The target is a uracil-DNA glycosylase-like domain-containing protein.

Target sequence: MRISGLKPFISQESEILILGSMPSIASIKDGFYYAHPQNRMWKIIAELAGVDELKTIEERKSAALKFHLAFFDVIESCEREGSLDSNIKAVKPNDINHLLLLYPKIKRVITNGNKAKNLFLTYNHNCKAEIIHLPSTSPANAGFSLDRLKKLYLPYLVCQD

Starting minibinder sequence: DKLELGMAIIGALIKAGYRSSKKIEAVLKLLKKELKMSDKEFDWLLDYAQEALDIKYEENGESADSQ

Folding the sequences together gives this model.
């Protein structure tokens, strides 16, 4: 069965692109990035925004826009059989270099986890933005507590010049 | 909490080297039934299991189905 990822969440004011491998089942069904309730991404962004939580899709979109964050995935579409598949087949990648031409204020790309990093490096070459590889915010990444992830992510979720 | 228990069980199996996607999916379906998980809770458990497999085996380039 062919699975297609989400459209990018991005504006002309976006400065930082947060890049996953492809959306989860929950994100596809909800229609927005990092929908798993235990994923730490929105807890990290909540701290950036100085709020206790970002619970609704509207709150998350609003915070992302305020802090000039964009979301996308490396994979546009692929084939998957069954509910679990450790191997992606018939991959159609998104062209991240082209996206950066369309959104020239993006100066930093953050890959969320090793899968996103490896897929990004496989399909995108000579990217002109600053590339930052950070550990996965997934709850499955048990070696990284919320506090560790905040320390790693927060310095890169602002463009300091 | 049903989701946290399911995640702990599947995470432990994957961490211990249990990697067959078909067998893991069978365990997940049993957990859905026995814990009376909603479809949404089960989707979250599936997402967790996939990411746990990816993290465990991604760095070696191995397939989870290679056992």
């Amino acid at each position: 069965m062919r699975i297609s990822g989400l459209k990018p969440f991005i504006s002309q004011e976006s400065e930082i692109l947060i890049l996953g491998s492809m959306p989860s089942i929950a994100s596809i069904k909800d229609g927005f990035y990092y929908a798993h309730p235990q994923n730490r991404m929105w807890k990290i962004i909540a701290e950036l925004a100085g709020v206790d939580e970002l619970k609704t899709i509207e709150e998350r979109k609003s915070a992302a826009l305020k802090f000039h964050l964009a979301f996308f995935d490396v994979i546009e579409s692929c084939e998957r059989e069954g509910s679990l598949d450790s191997n992606i087949k018939a991959v159609k990648p998104n062209d991240i270099n082209h996206l950066l031409l369309l959104y020239p204020k993006i100066k930093r790309v953050i890959t969320n986890g090793n899968k996103a990093k490896n897929l990004f490096l496989t399909y995108n070459h000579n990217c002109k933005a600053e590339i930052i590889h950070l550990p996965s915010t997934s709850p499955a990444n048990a070696g990284f507590s919320l506090d560790r992830l905040k320390k790693l992510y927060l310095p890169y979720l602002v463009c300091q010049d | 909490d049903k989701l946290e228990l399911g995640m702990a069980i599947i995470g432990a199996l994957i961490k211990a080297g249990y990697r067959s996607s078909k067998k893991i999916e069978a365990v997940l379906k049993l957990l859905k039934k026995e814990l009376k998980m909603s479809d949404k809770e089960f989707d979250w458990l599936l997402d967790y299991a996939q990411e746990a497999l990816d993290i465990k085996y991604e760095e070696n380039g191995e397939s989870a189905d290679s056992q």

All structures and binding effects described here were computed, and none was measured in an experiment.

## Round 1: Asp43 and Tyr48

With leucine in place of Asp43 and tryptophan in place of Tyr48, the binder was predicted to hold the target less firmly. Both sit on its third helix. Leu43 still packed against target Ile25 and Lys29 and reached Ala26, but could not make aspartate's salt bridge to Lys29. Trp48 covered target Pro139 and Ala140 as tyrosine had, while binder Leu46 and Asp47 stopped packing against target Ile25. The lost charge pair may have mattered, though the swaps were not separated. The starting sequence remained the working design.

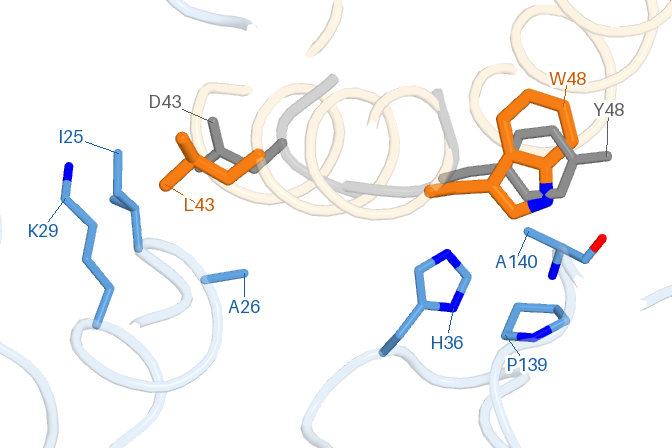
Leucine in place of Asp43 and tryptophan in place of Tyr48, old side chains gray and new ones orange, with target residues including Ile25, Lys29, Pro139 and Ala140 in blue. Dashes in these pictures mark polar contacts in a single prediction; a bond that most other predictions lack is treated as absent in the text.

## Round 2: Glu51 and Tyr57

Given aspartate in place of Glu51 and tryptophan in place of Tyr57, the model expected improved binding. On the third helix, Asp51 kept glutamate's hydrogen bond and packing with target Ser138, using a side chain one carbon shorter. Trp57 grazed target Ser86, where tyrosine had made no steady contact. These small differences did not show which swap helped. Both entered the working design.

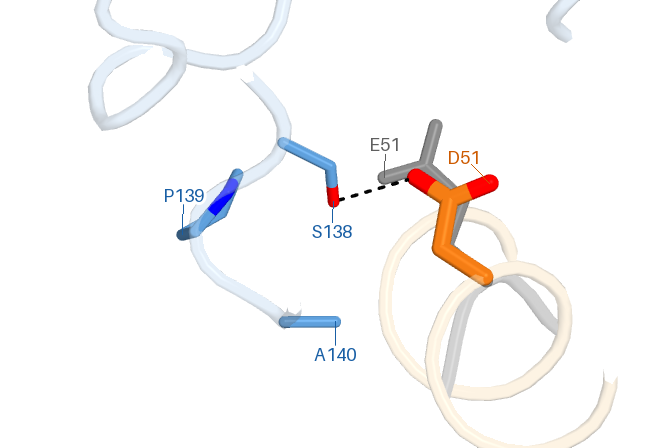
Aspartate in place of Glu51, beside target Ser138, Pro139 and Ala140.

## Round 3: Glu34

The variant with isoleucine in place of Glu34 roughly kept its predicted affinity. Neither side chain made steady contact with the target from this spot on the second helix, which probably explains why trading a charge for a hydrophobic group mattered so little. The swap was not kept.

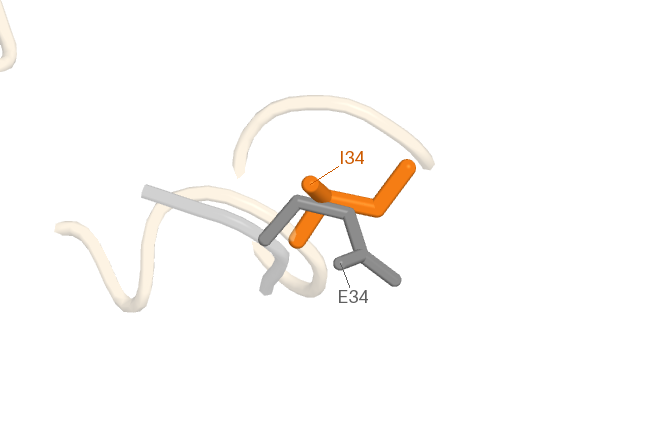
Isoleucine in place of Glu34, with no target residue near enough to draw.

## Round 4: Asp65

The change was leucine in place of Asp65, and the modelled hold was neither tighter nor looser. In the binder's tail, aspartate had no steady target partner, and leucine only brushed target Asn118. Binder Gln50 also picked up packing against target Leu84, without evident benefit. The working design kept Asp65.

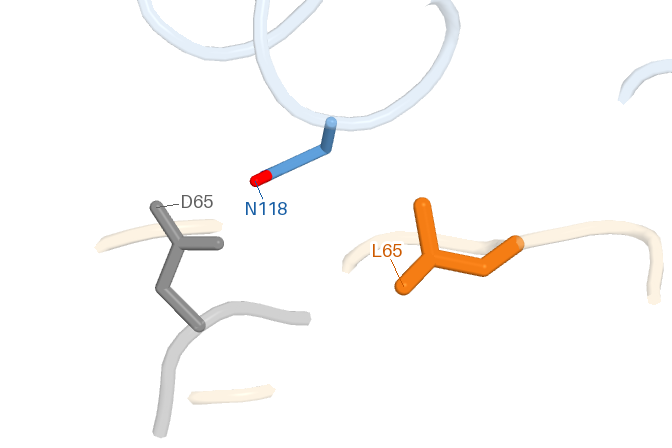
Leucine in place of Asp65 near target Asn118, with the old binder overlaid on the new pose.

## Round 5: Leu53

With valine in place of Leu53, the binder was predicted to hold the target about as firmly. This third-helix position exchanged a glancing contact with target Leu84 for one with Ser86. Binder Gln50 gained packing against target Leu84 but lost its hydrogen bond to the Asp85 backbone, and binder Leu46 came away from target Ser83. A smaller side chain seemed tolerable here, but it was not adopted.

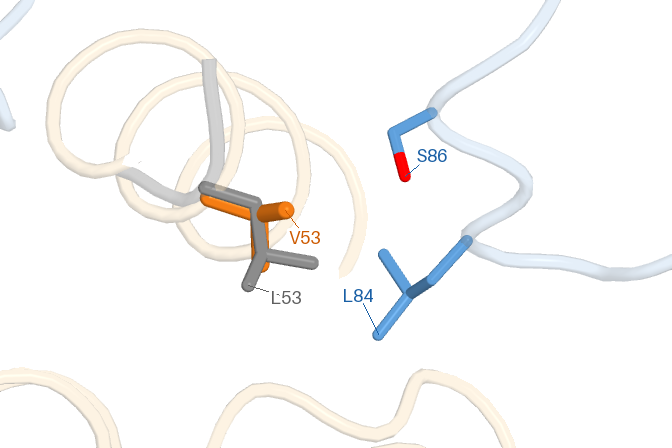
Valine in place of Leu53, near target Leu84 and Ser86.

## Round 6: Glu58

Given arginine in place of Glu58, the model expected diminished binding. Late in the third helix, glutamate had packed against target Asn114 and hydrogen-bonded to the backbone of Lys115. Arginine kept only the packing. A plausible reading is that a positive side chain is unwelcome so near the target's lysine. The swap was dropped.

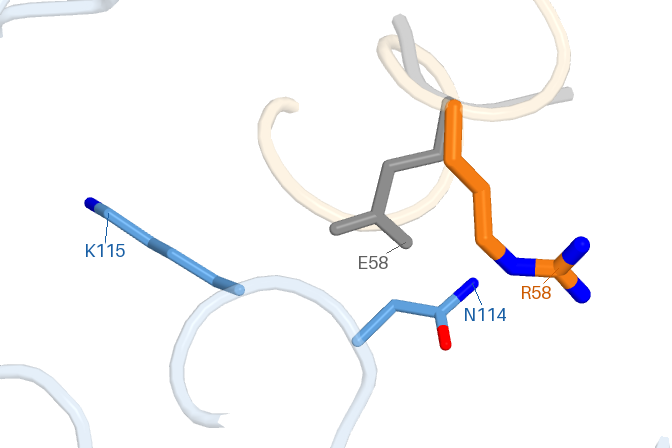
Arginine in place of Glu58, beside target Asn114 and Lys115.

## Round 7: Tyr48 and Gln50

The variant with isoleucine in place of Tyr48 and phenylalanine in place of Gln50 lost a great deal of predicted affinity. Ile48 still met target Pro139 but exchanged Ala140 for His36. Phe50 lay against target Met22, Leu84 and Ser86, giving up glutamine's hydrogen bond to the Asp85 backbone. Target Leu84 also gained packing from binder Glu25 and lost it from binder Leu28. Either swap could have disturbed the fit of the third helix, and neither was kept.

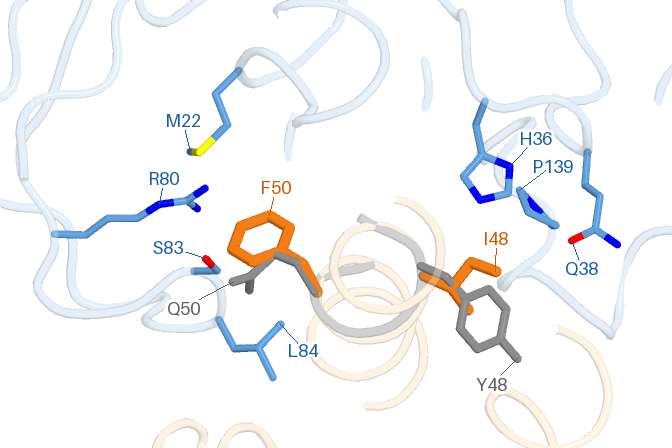
Isoleucine in place of Tyr48 and phenylalanine in place of Gln50, among target residues including Met22, His36, Leu84 and Pro139.

## Round 8: Glu58 and Asp65

The swaps were aspartate in place of Glu58 and arginine in place of Asp65, and the computed hold stayed about level. Asp58 packed against target Asn114 and hydrogen-bonded to it instead of to the Lys115 backbone. Arg65 found no steady partner, and binder Gln50 gained packing against target Leu84. Alongside round 6, this suggested that charge at position 58 mattered more than one particular hydrogen bond. The working design was unchanged.

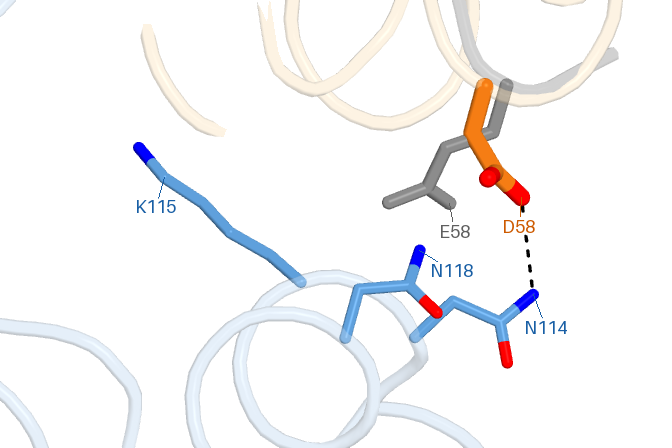
Aspartate in place of Glu58, with target Asn114, Lys115 and Asn118.

## Round 9: Ala52 and Ser63

With isoleucine in place of Ala52 and lysine in place of Ser63, the binder was predicted to hold the target far less firmly. Position 52 only skimmed target Ala140 before and after, and position 63, in the tail, had no steady contact either way. Packing against target Leu84 shifted from binder Leu28 to Glu25. The contacts did not explain so large a loss, although a branched side chain might crowd the third helix. Both swaps were discarded.

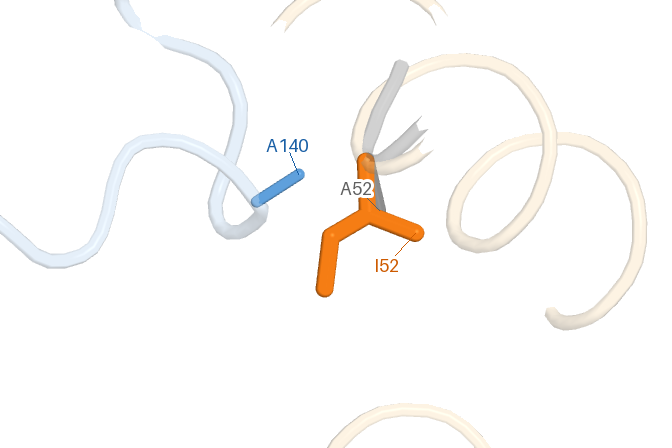
Isoleucine in place of Ala52, next to target Ala140.

## Round 10: Glu25 and Ala49

Given tyrosine in place of Glu25 and valine in place of Ala49, the model expected weaker binding. From the second helix, Glu25 had hydrogen-bonded to both the side chain and backbone of target Ser83. Tyrosine packed against target Ser83 and Leu84 without those bonds, while Val49 made fuller contact with that leucine than alanine had. The added packing apparently did not repay the lost polar contacts, and neither swap was retained.

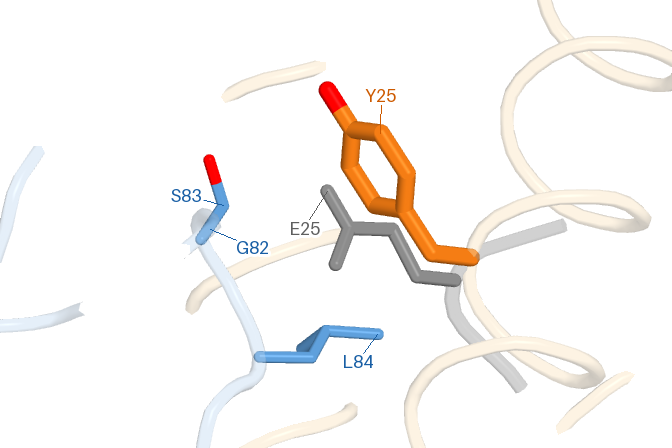
Tyrosine in place of Glu25, by target Gly82, Ser83 and Leu84.

## Round 11: Ile24 and Asp43

The variant with valine in place of Ile24 and glutamate in place of Asp43 lost predicted affinity. Val24, on the second helix, still rested against target Leu84. Glu43 preserved the packing with target Ile25 and Lys29, along with the salt bridge. The partners were unchanged and offered no explanation, though side-chain length may have mattered at either site. The working design kept Ile24 and Asp43.

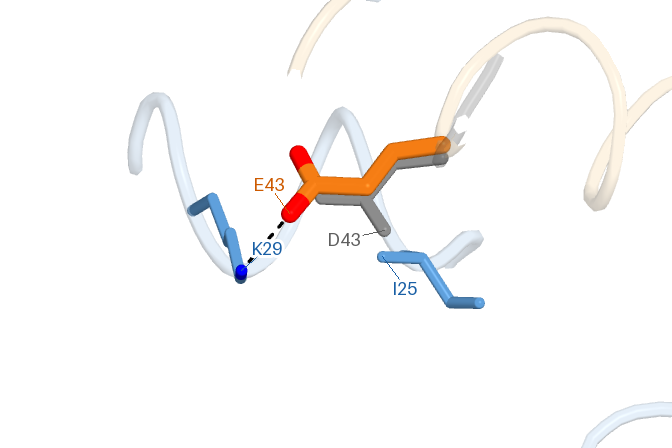
Glutamate in place of Asp43, facing target Ile25 and Lys29.

## Round 12: Leu53

The change was phenylalanine in place of Leu53, and the predicted hold was far looser. Leucine had only grazed target Leu84, yet the variant could not be placed on the target with confidence, so its contacts were unknown. Since valine had been tolerated, the likeliest inference is that an aromatic ring needed more room than this position offered. Leu53 stayed.

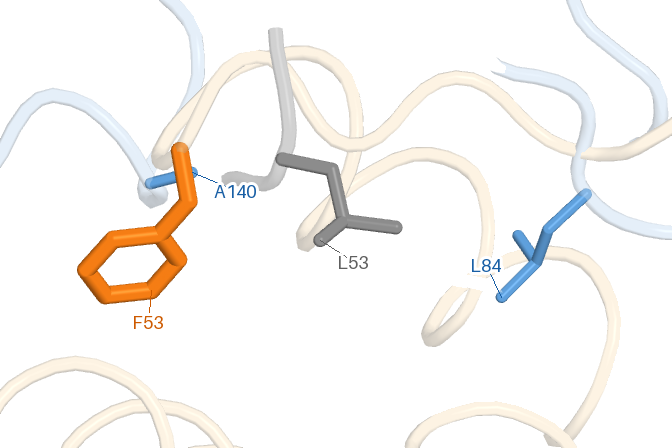
Phenylalanine in place of Leu53, overlaid on the earlier design's pose near target Leu84 and Ala140.

## Round 13: Leu5

With glutamate in place of Leu5, the modelled binder held the target about as firmly as before. This first-helix position had no steady target contact with either side chain. Binder Gln50 again picked up packing against target Leu84 with no clear benefit, and the swap was left out.

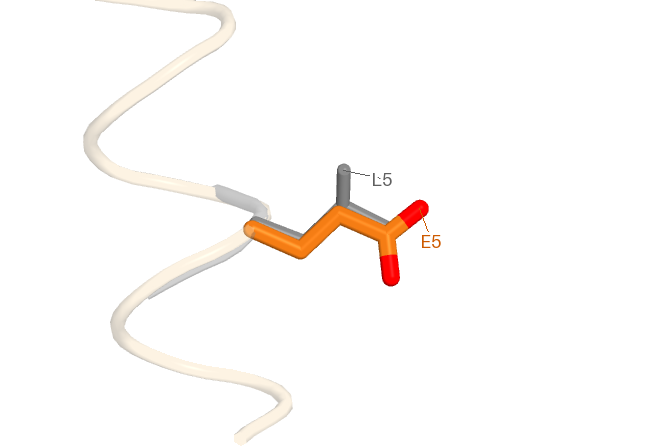
Glutamate in place of Leu5, with no target residue close enough to show.

## Round 14: Lys40 and Asp54

Given phenylalanine in place of Lys40 and glycine in place of Asp54, the model expected greatly diminished binding. In the working design, Lys40 had lightly touched target Asp30, and Asp54 had formed a salt bridge with target Lys115. No reliable bound arrangement emerged for the variant. Glycine cannot make that bridge and tends to destabilize helices, so it is a reasonable suspect, but phenylalanine may also have contributed. Both were dropped.

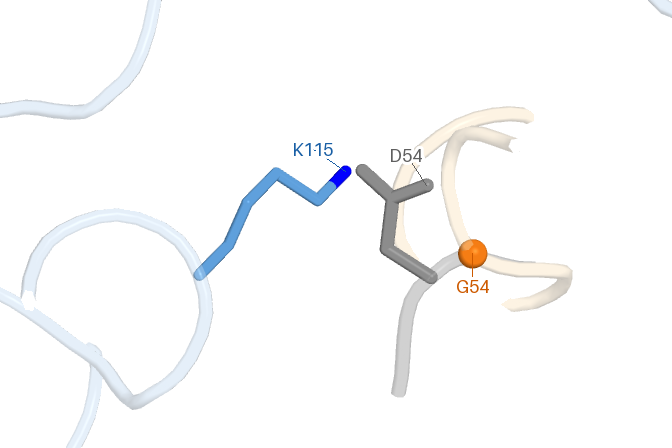
Glycine in place of Asp54, opposite target Lys115.

## Round 15: Asp51

The variant with glutamate in place of Asp51 lost predicted affinity. This undid one half of round 2 while leaving Trp57, so it isolated a preference for aspartate. Both acids packed against and hydrogen-bonded to target Ser138. Perhaps the shorter one made that bond with less strain or less loss of flexibility. Asp51 remained in the working design.

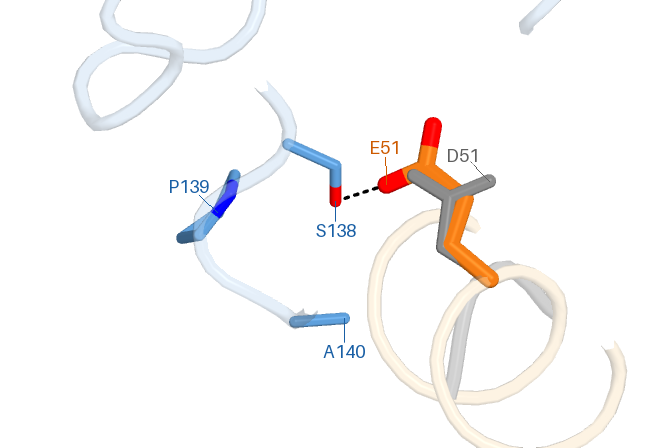
Glutamate in place of Asp51, beside target Ser138, Pro139 and Ala140.

## Round 16: Glu4 and Trp57

The swaps were aspartate in place of Glu4 and asparagine in place of Trp57, and the computed hold was tighter. On the first helix, Asp4 hydrogen-bonded to target Gln38, which glutamate had hardly reached. Asn57 brushed target Ser86 much as tryptophan had, and binder Gln50 gained packing against target Leu84. The new hydrogen bond is an appealing explanation, but neither swap was tested alone. Both joined the working design.

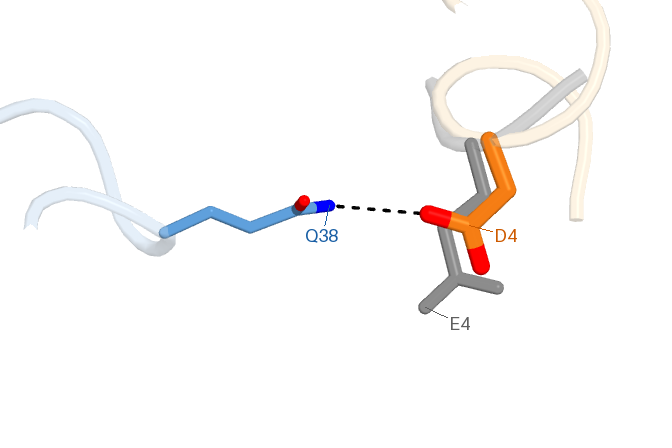
Aspartate in place of Glu4, next to target Gln38.

## Round 17: Asp4 and Asp51

With glutamate in place of both Asp4 and Asp51, the binder was predicted to hold the target less firmly. Glu4 lost the hydrogen bond to target Gln38, while Glu51 kept the contacts with target Ser138. Because Glu51 alone had already been unfavorable, this result could not establish a separate cost at position 4. Both aspartates stayed.

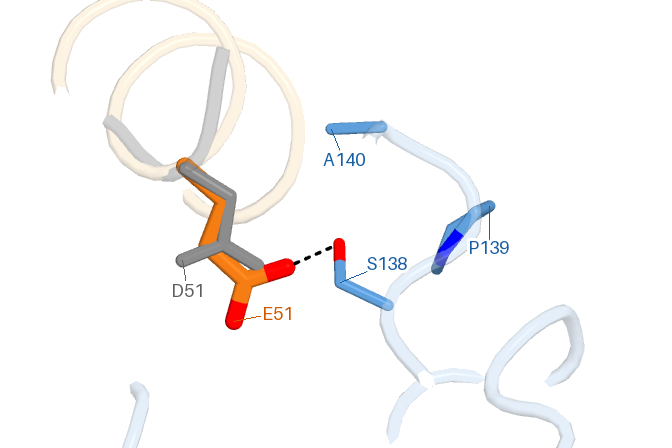
Glutamate in place of Asp51, with target Ser138, Pro139 and Ala140 alongside.

## Round 18: Leu28

Given alanine in place of Leu28, the model expected improved binding. Leucine, on the second helix, had been making only marginal contact with target Leu84, and alanine had no steady contact at all. However, binder Glu25, about a turn away, gained a hydrogen bond to the backbone of target Leu84. Removing bulk may have let the helix settle better against this target loop. Ala28 went into the working design.

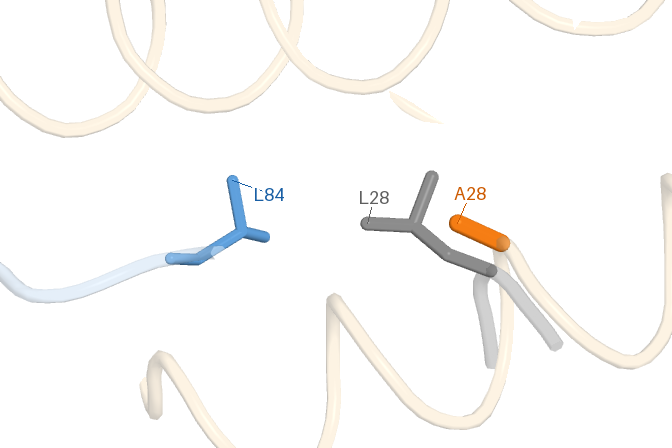
Alanine in place of Leu28, near target Leu84.

## Round 19: Trp44 and Gln50

The variant with isoleucine in place of Trp44 and tyrosine in place of Gln50 lost much of its predicted affinity. Ile44 kept the packing against target His36 and Pro37, and its backbone still bonded to that histidine. Tyr50 stayed against target Leu84 but hydrogen-bonded to Lys115 instead of the Asp85 backbone. Binder Met7 lost contact with target His36 and Pro139, and binder Glu25 lost its bond to the side chain of target Ser83. As in round 7, an aromatic residue at position 50 accompanied a large loss, but a second swap again clouded the cause. Neither was kept.

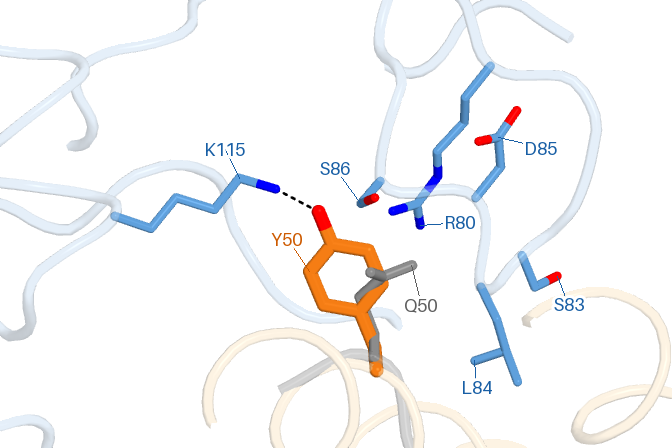
Tyrosine in place of Gln50, among target residues including Leu84, Asp85 and Lys115.

## The final design

The best design was the one from round 18, with aspartate in place of Glu4, alanine in place of Leu28, aspartate in place of Glu51 and asparagine in place of Tyr57. It was predicted to bind far better than the start, with a confidently modelled interface.

Final sequence: DKLDLGMAIIGALIKAGYRSSKKIEAVAKLLKKELKMSDKEFDWLLDYAQDALDIKNEENGESADSQ

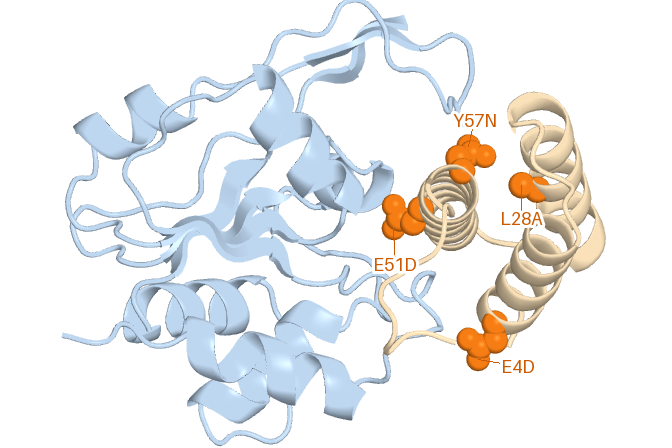
The whole final complex, with the target pale blue, the binder pale orange and the side chains that differ from the start as orange spheres.

## What this target wants from a binder

The predictions favored an interface carried by the binder's third helix, with acids along its length. Binder Asp43 and Asp54 paired with target Lys29 and Lys115, binder Asp47 bonded to the backbone of target Ile25 and Ala26, and binder Lys40 paired with target Asp30. Facing target Ser138, position 51 did better with aspartate than glutamate, while position 58 appeared to accept either acid.

Between these polar contacts, the favored design used hydrophobic side chains: Trp44 against target His36 and Pro37, and Met7, Tyr48 and Ile55 along the target's Pro139 to Asn141 stretch. Binder Ile24, Leu46, Ala49 and Gln50 surrounded target Leu84, with binder Glu25 hydrogen-bonding to that loop and a small residue preferred at position 28. Short polar side chains completed the interface, Asp4 bonding to target Gln38, and Ser21 and Asn57 to target Ser86.

The clearest things to avoid in the binder were phenylalanine at 53 and arginine at 58. Paired swaps also argued, less directly, against aromatics at 50, glycine at 54, extra bulk at 52, and replacing Glu25 or Asp43. Overall, the predictions favored compact side chains and preserved polar contacts over added hydrophobic bulk.